# Side-chain swaps in a minibinder against an MxaD family protein

The target is an MxaD family protein from a Verrucomicrobiota bacterium.

Target sequence: MPQVFVSSVVNGPAEQVWAMIRRFDAVAHWLPFVKSSPIEDGGDPTRVGCVRVLTQTDGEVFREILVALSDAERCYSYTFVSSPVPVRNHRTTLRVLPITDGDCSYVEWSSRFEIAPEHESQLVELMNRNFQAGLRSLAEKFRGWPQDALRSP

Starting binder sequence: MEREVVERILERLREAVKRDPSRKKLRAVVLFLLNNAEFFAAGGVDEEAFLSFDLPLNGEEGRIRIVKDEDGSVRVILEGELLKEIDEEVER

Predicted structure:
């Protein structure tokens, strides 16, 4: 079970929510704590093996590599190339699932890693806070999405 | 590829307004485009890119243009009296 697991409802269809987030460098658009996230060397942001250079608003820099992306499953996973946080065996996954009762989606963001036990609770708290704020911000991007006013009987 | 994604999203918005041209629906669509202007500016166009999006407003046209200036800033331009009124009503 991942140590970090957050989820949120986003008021848009899974296809459109995924379209907005599927590019690995798109996090600067929807994450409030990310200042920039360009692909290293300017490559294709959907290619497995691309590296994003994520600079947070506090100045922390993470180099992250895309290790899996499936448009069919509407998910991608990544890990660290370099990080100011001393973790091992890190893997983080972002996933979008449709909620069929309306134009809504379930989005989950989870992370597993190994870290010295004395640092784990602090890191887990920080990541939960950041990931939850991120999903909240994504939901705000869809606040204006026009919902279908008609429901099936 | 990115242009196709943007156009698919815009077509869904057009269909929503066509089905329900109420002021409430227009506010929602305008808010969505304002909140995501940088995505639309980046996703379907070249470096001087702009997007022009016409809404079907029952005999009066409304247009939303998203333009990217030379300094990289993104502007949203609402054309038509109704859309300008809506712009004043939405929170950014």

Every structure and every effect on binding here comes from a computational model's assessment of the interface, not from measurement.

## The binder's second helix and its neighbours

What does F32I do to the starting binder?

Predicted affinity decreases, so the start remains the running best. F32, on the binder's second helix, lies against target F142, G144 and W145, whereas the mutant cannot be placed with confidence. A smaller, branched isoleucine probably cannot cover the surface that the flat ring does.

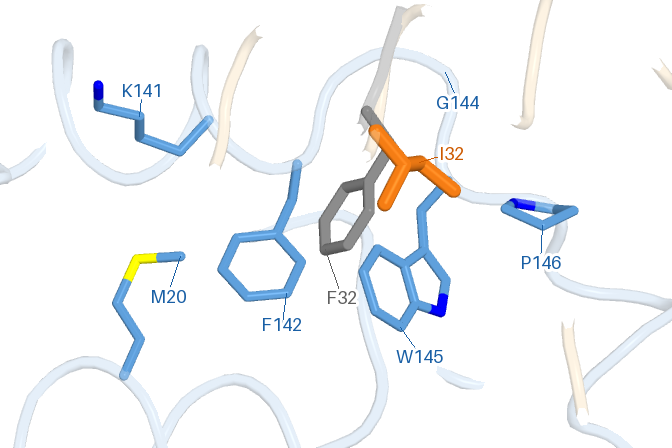
F32I beside target F142, G144 and W145, with the old side chain gray, the new one orange and target residues blue. Dashes in these pictures mark polar contacts in a single prediction; the text follows the consensus of the predictions, so the two can differ.

How does the binder fare with E2R and L13F together?

It underperforms in silico. Binder E2 forms a salt bridge with target R23, and binder L13 touches target W145 and P146. Charge repulsion or crowding by the new ring could be responsible, but the mutant has no reliable pose and the swaps cannot be separated.

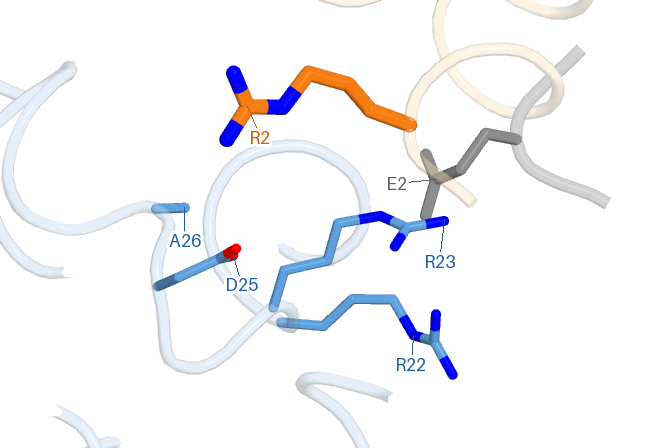
E2R near target R22, R23, D25 and A26.

What follows from N36F?

Predicted affinity falls. Binder N36 rests against target M20 and K141, hydrogen-bonding to target H29 and the K141 backbone. A phenylalanine side chain cannot make those bonds, which may explain why no dependable complex emerges.

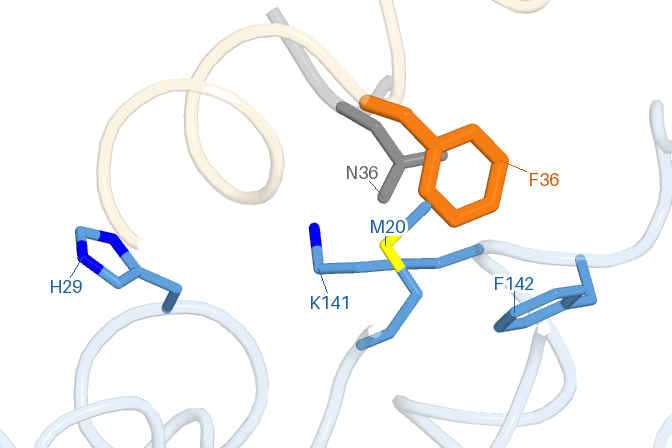
N36F among target M20, H29, K141 and F142.

Where does the mutant with E2M and F32L rank?

It underperforms the running best in silico, and its placement is uncertain. Methionine gives up the charge that paired with target R23, while leucine removes the ring beside target F142 and W145. This agrees with F32I, although either swap could contribute.

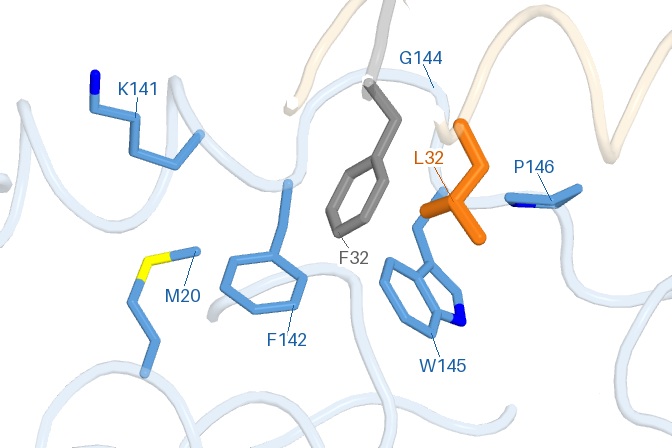
F32L beside target F142, G144 and W145.

## Around target A19, M20, R22 and R23

What happens when V5E puts a charge on the binder's first helix?

Predicted affinity increases sharply, and this mutant becomes the running best. Valine touched only target A19. Glutamate keeps that contact and reaches target R22 and R23, forming salt bridges with both. Binder R8 also gains a backbone hydrogen bond with target Q16, though it now sits near the like-charged target R22. Pairing an acid with the arginines probably outweighs this, along with the contacts lost between binder A16 and target P146 and between binder A28 and target G144.

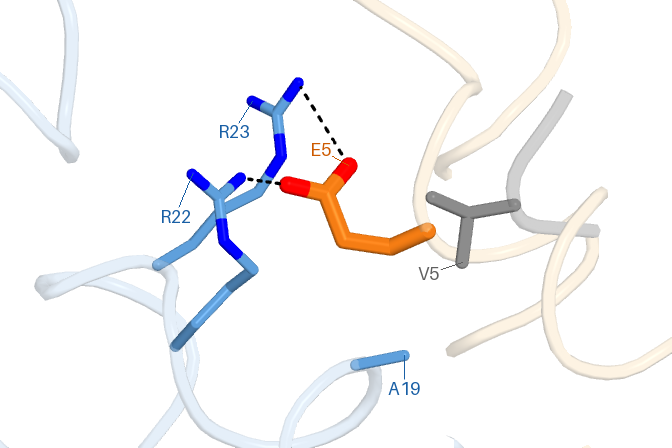
V5E with target A19, R22 and R23.

With E5 carried forward, what is the effect of N36Y?

The mutant underperforms by a wide margin in silico, with no trustworthy pose. Tyrosine can form hydrogen bonds, but its hydroxyl lies much farther out than asparagine's amide. It probably cannot reproduce the bonds to target H29 and the K141 backbone.

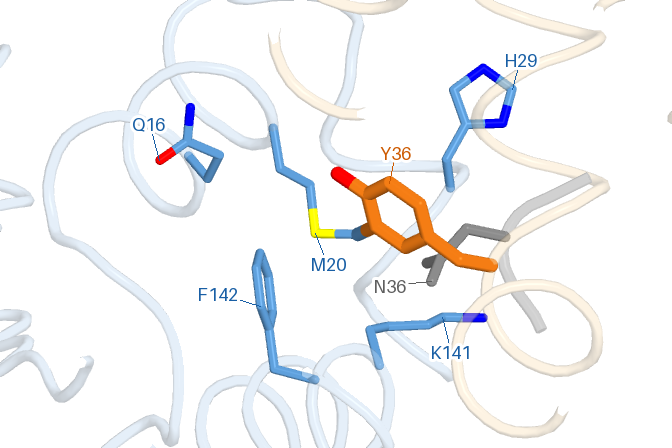
N36Y among target M20, H29, K141 and F142.

How do E5N and L13F compare with the running best?

Predicted affinity decreases steeply. Binder N5 still touches target A19, but the shorter, neutral side chain loses the salt bridges to target R22 and R23. Binder F13 retains leucine's partners, target W145 and P146. That points toward position 5 without isolating it, and a new salt bridge from binder E2 to target R22 does not rescue the mutant.

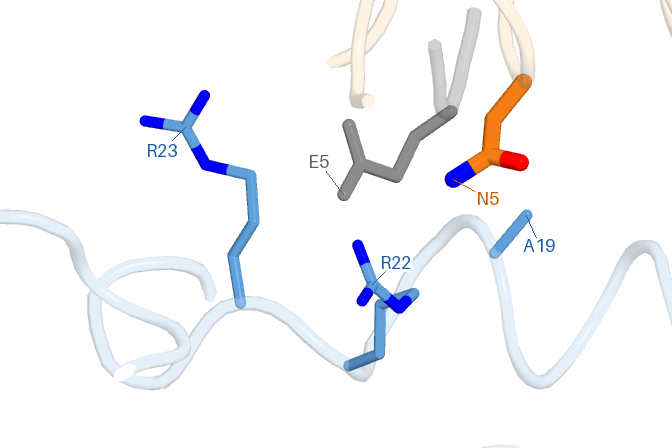
E5N with target A19, R22 and R23.

What comes of pairing K24L with N36G?

The result is a large drop in predicted affinity, and the binder's placement is unresolved. Binder K24 had no consistent target contact, whereas glycine removes the side chain that bonded to target H29 and K141. Glycine also tends to destabilize helices, making N36G the likelier cause.

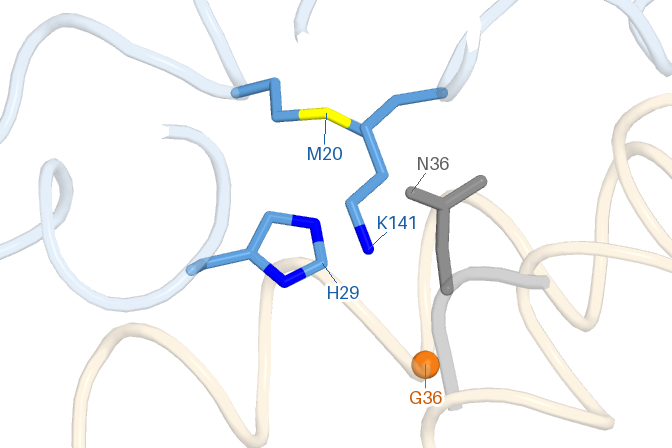
N36G, laid onto the earlier design's pose, near target M20, H29 and K141.

How does the binder respond to E2K with F39I?

It underperforms heavily in silico. Binder E2 only grazed target R23, and K2 finds no lasting partner. Binder I39 meets target M20 and H29 as the ring did. Elsewhere, binder M1 gains contacts, but binder E5 loses its close fit against target R22 and R23, and binder R8 its bond to target Q16. Either swap might be disturbing the first helix's seating.

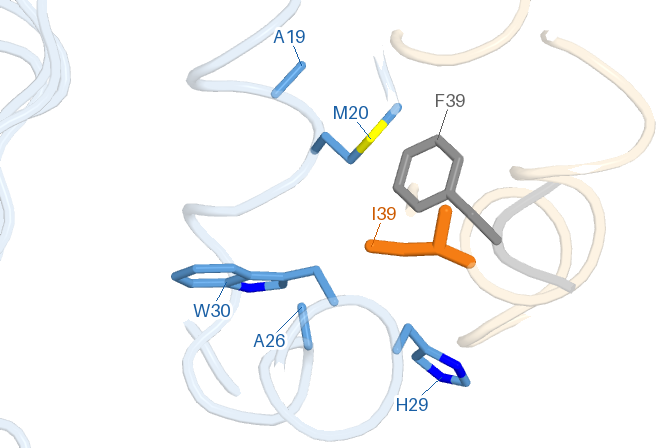
F39I near target A19, M20, A26 and H29.

And what does F39L do alone?

Predicted affinity decreases greatly. Leucine still touches target M20 and H29, yet the same E5 and R8 contacts disappear from the binder. Since position 2 is unchanged this time, the ring at 39 appears to help set how the binder sits. Keeping the same neighbours does not guarantee the same fit.

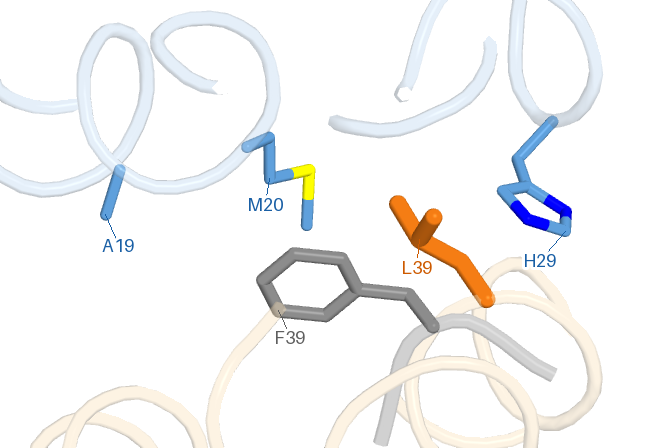
F39L near target A19, M20 and H29.

## The target loop around W145 and P146

What is the outcome of combining E2R with L13Y?

The mutant falls far behind the running best in silico and yields no credible pose. Arginine brings a positive charge near target R23, and tyrosine adds bulk and polarity where leucine met target W145 and P146. Both are plausible costs.

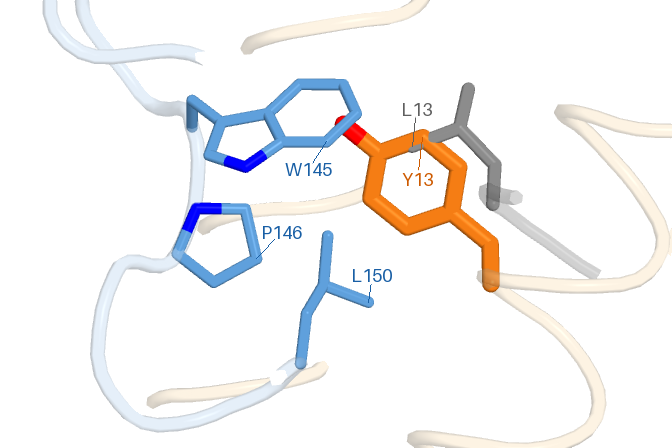
L13Y beside target W145, P146 and L150.

What do K25E and A28S do together?

Predicted affinity increases, and both swaps join E5 in the running best. Binder K25 and A28 each touched target P146. Now E25 has no persistent contact, and S28 lies against target G144. Binder M1 gains a backbone hydrogen bond with target R23, while binder R12 loses target P13 and binder N35 loses its bond to the target E140 backbone. These mixed changes do not clearly explain the gain, and neither swap can be credited alone.

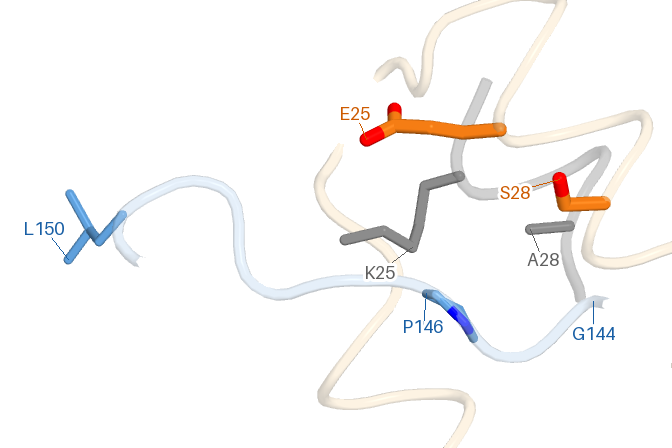
K25E and A28S near target G144, P146 and L150.

On this background, how do E2K and L13F fare?

They bring a steep decrease in predicted affinity. Binder E2 lay against target R23, whereas K2 sits close to the positive target R22. Binder F13 keeps target W145 and P146, but the binder shifts and its E5 no longer nestles against the arginines. Repulsion is a reasonable inference, though the larger ring may also drive the shift.

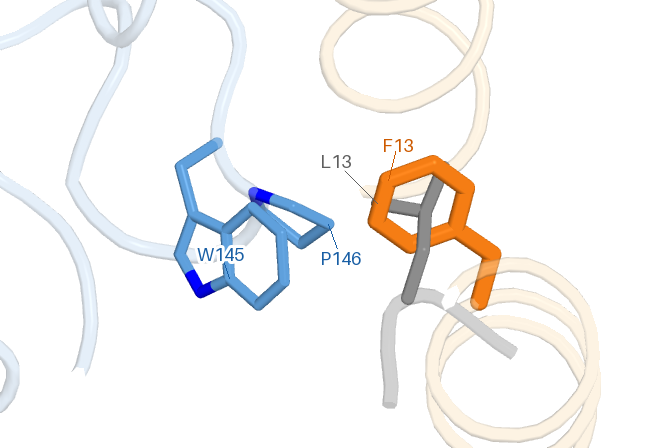
L13F beside target W145 and P146.

## Along both binder helices

What happens with V29Y and F39T?

This mutant strongly underperforms in silico, with no convincing bound arrangement. Binder V29 only brushed target G144 and P146, so tyrosine adds considerable bulk near that loop. Threonine removes the binder's ring from target M20 and H29. Given F39L, that loss could be enough.

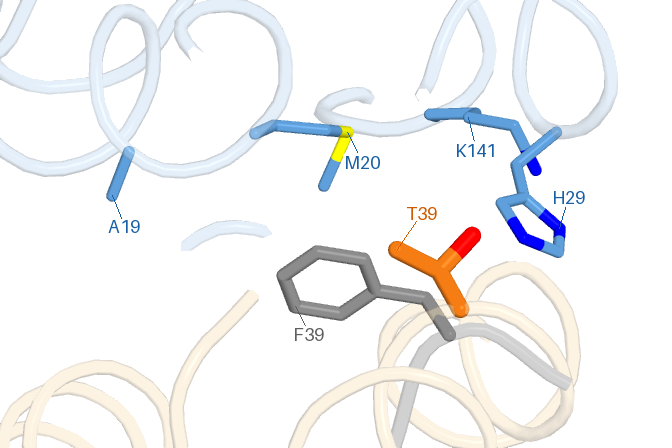
F39T near target A19, M20, H29 and K141.

What does I9L, a swap between isomers, do?

Predicted affinity drops sharply. Binder I9 touches target Q16, A19, M20 and W145, spanning a target helix and the loop. The leucine mutant cannot be positioned reliably. Because size and hydrophobicity hardly change, the location of the branch probably matters to the fit.

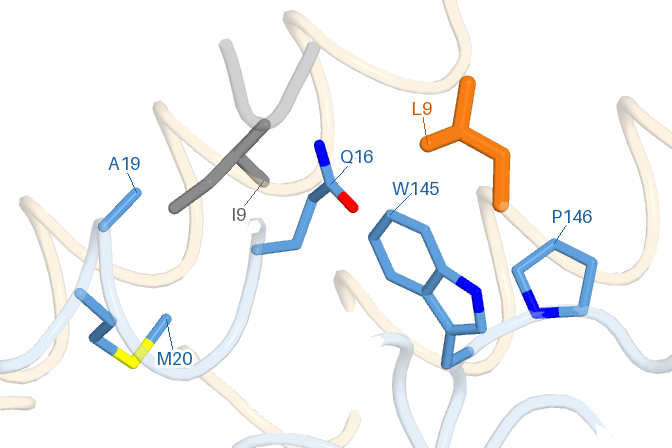
I9L, laid onto the earlier design's pose, among target Q16, A19, M20 and W145.

How does F32L perform alongside N35H?

The pair underperforms by a large margin in silico, leaving the pose in doubt. Binder F32 contacted target K141, F142, G144 and W145, and binder N35 made a backbone hydrogen bond with target K141. Every mutant lacking the F32 ring has lost ground, which makes it a suspect, but histidine's share is unknown.

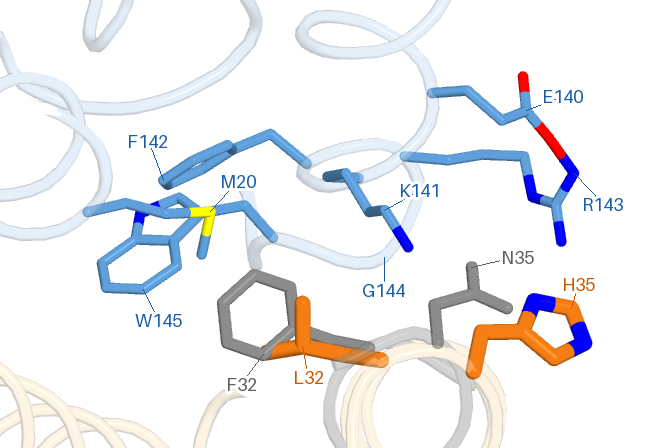
F32L and N35H, laid onto the earlier design's pose, near target E140, K141, F142 and W145.

Where do L13Y and V74L leave the binder?

Its predicted affinity is much lower, and no well-defined complex results. Binder V74 lies on a strand without regular target contact, so any effect there is probably through the fold. Tyrosine may again fit poorly where leucine met target W145 and P146, although L13Y is never tested alone.

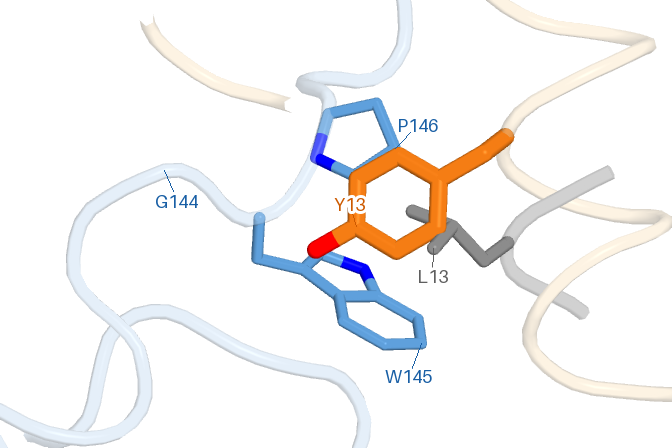
L13Y beside target G144, W145 and P146.

What is the effect of E2Q with G43Y?

The mutant outperforms the running best in silico, and both swaps are kept. Binder G43 had no stable contact. Y43 lies against target R23, A26 and H29 and hydrogen-bonds to target D25 and the A26 backbone. Binder position 2 trades its packing against target R23 for a backbone hydrogen bond, and binder R8 gains a salt bridge with target E15. Tyrosine's ring and hydroxyl seem well suited to this partly polar patch, though its contribution is not separated from glutamine's.

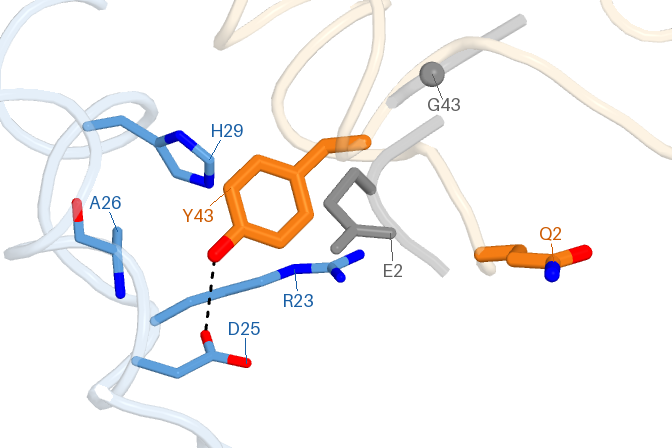
G43Y and E2Q with target R23, D25, A26 and H29.

## The whole interface

The best design overall carries E2Q, V5E, K25E, A28S and G43Y. It far outperforms the start in silico, and its interface is predicted with confidence.

Final binder sequence: MQREEVERILERLREAVKRDPSRKELRSVVLFLLNNAEFFAAYGVDEEAFLSFDLPLNGEEGRIRIVKDEDGSVRVILEGELLKEIDEEVER

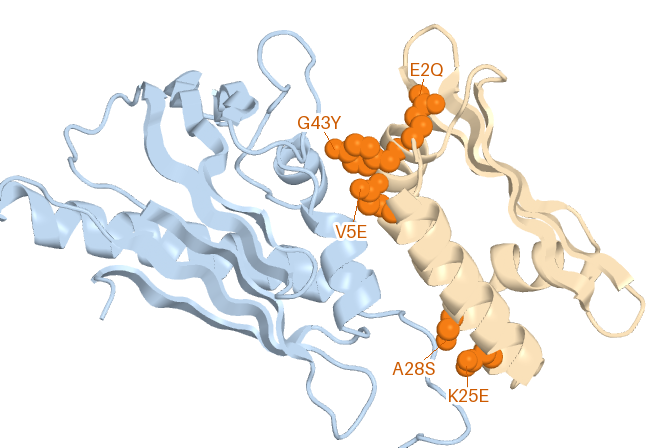
The final complex, with the target pale blue, the binder pale orange and side chains that differ from the start as orange spheres.

The predictions favor a glutamate at binder position 5, within reach of target R22 and R23. This is the only gain traced to a single swap. They also favor particular hydrophobic shapes on the binder: isoleucine at 9 between target M20 and W145, phenylalanine at 32 against target F142 and W145, and phenylalanine at 39 over target M20. Binder position 36 does best as asparagine, whose compact amide can bond to the target K141 backbone.

With less certainty, because the evidence comes from paired swaps, the predictions favor leucine at binder position 13 beside target W145 and P146, tyrosine at 43 reaching target D25 and H29 together with glutamine at 2, and glutamate at 25 together with serine at 28.

They argue against aromatic rings at binder position 36, and probably against glycine there, larger rings at 13 and a positive charge at 2 near the target's arginines. At binder positions 9, 32 and 39, even a conservative hydrophobic swap decreases predicted affinity.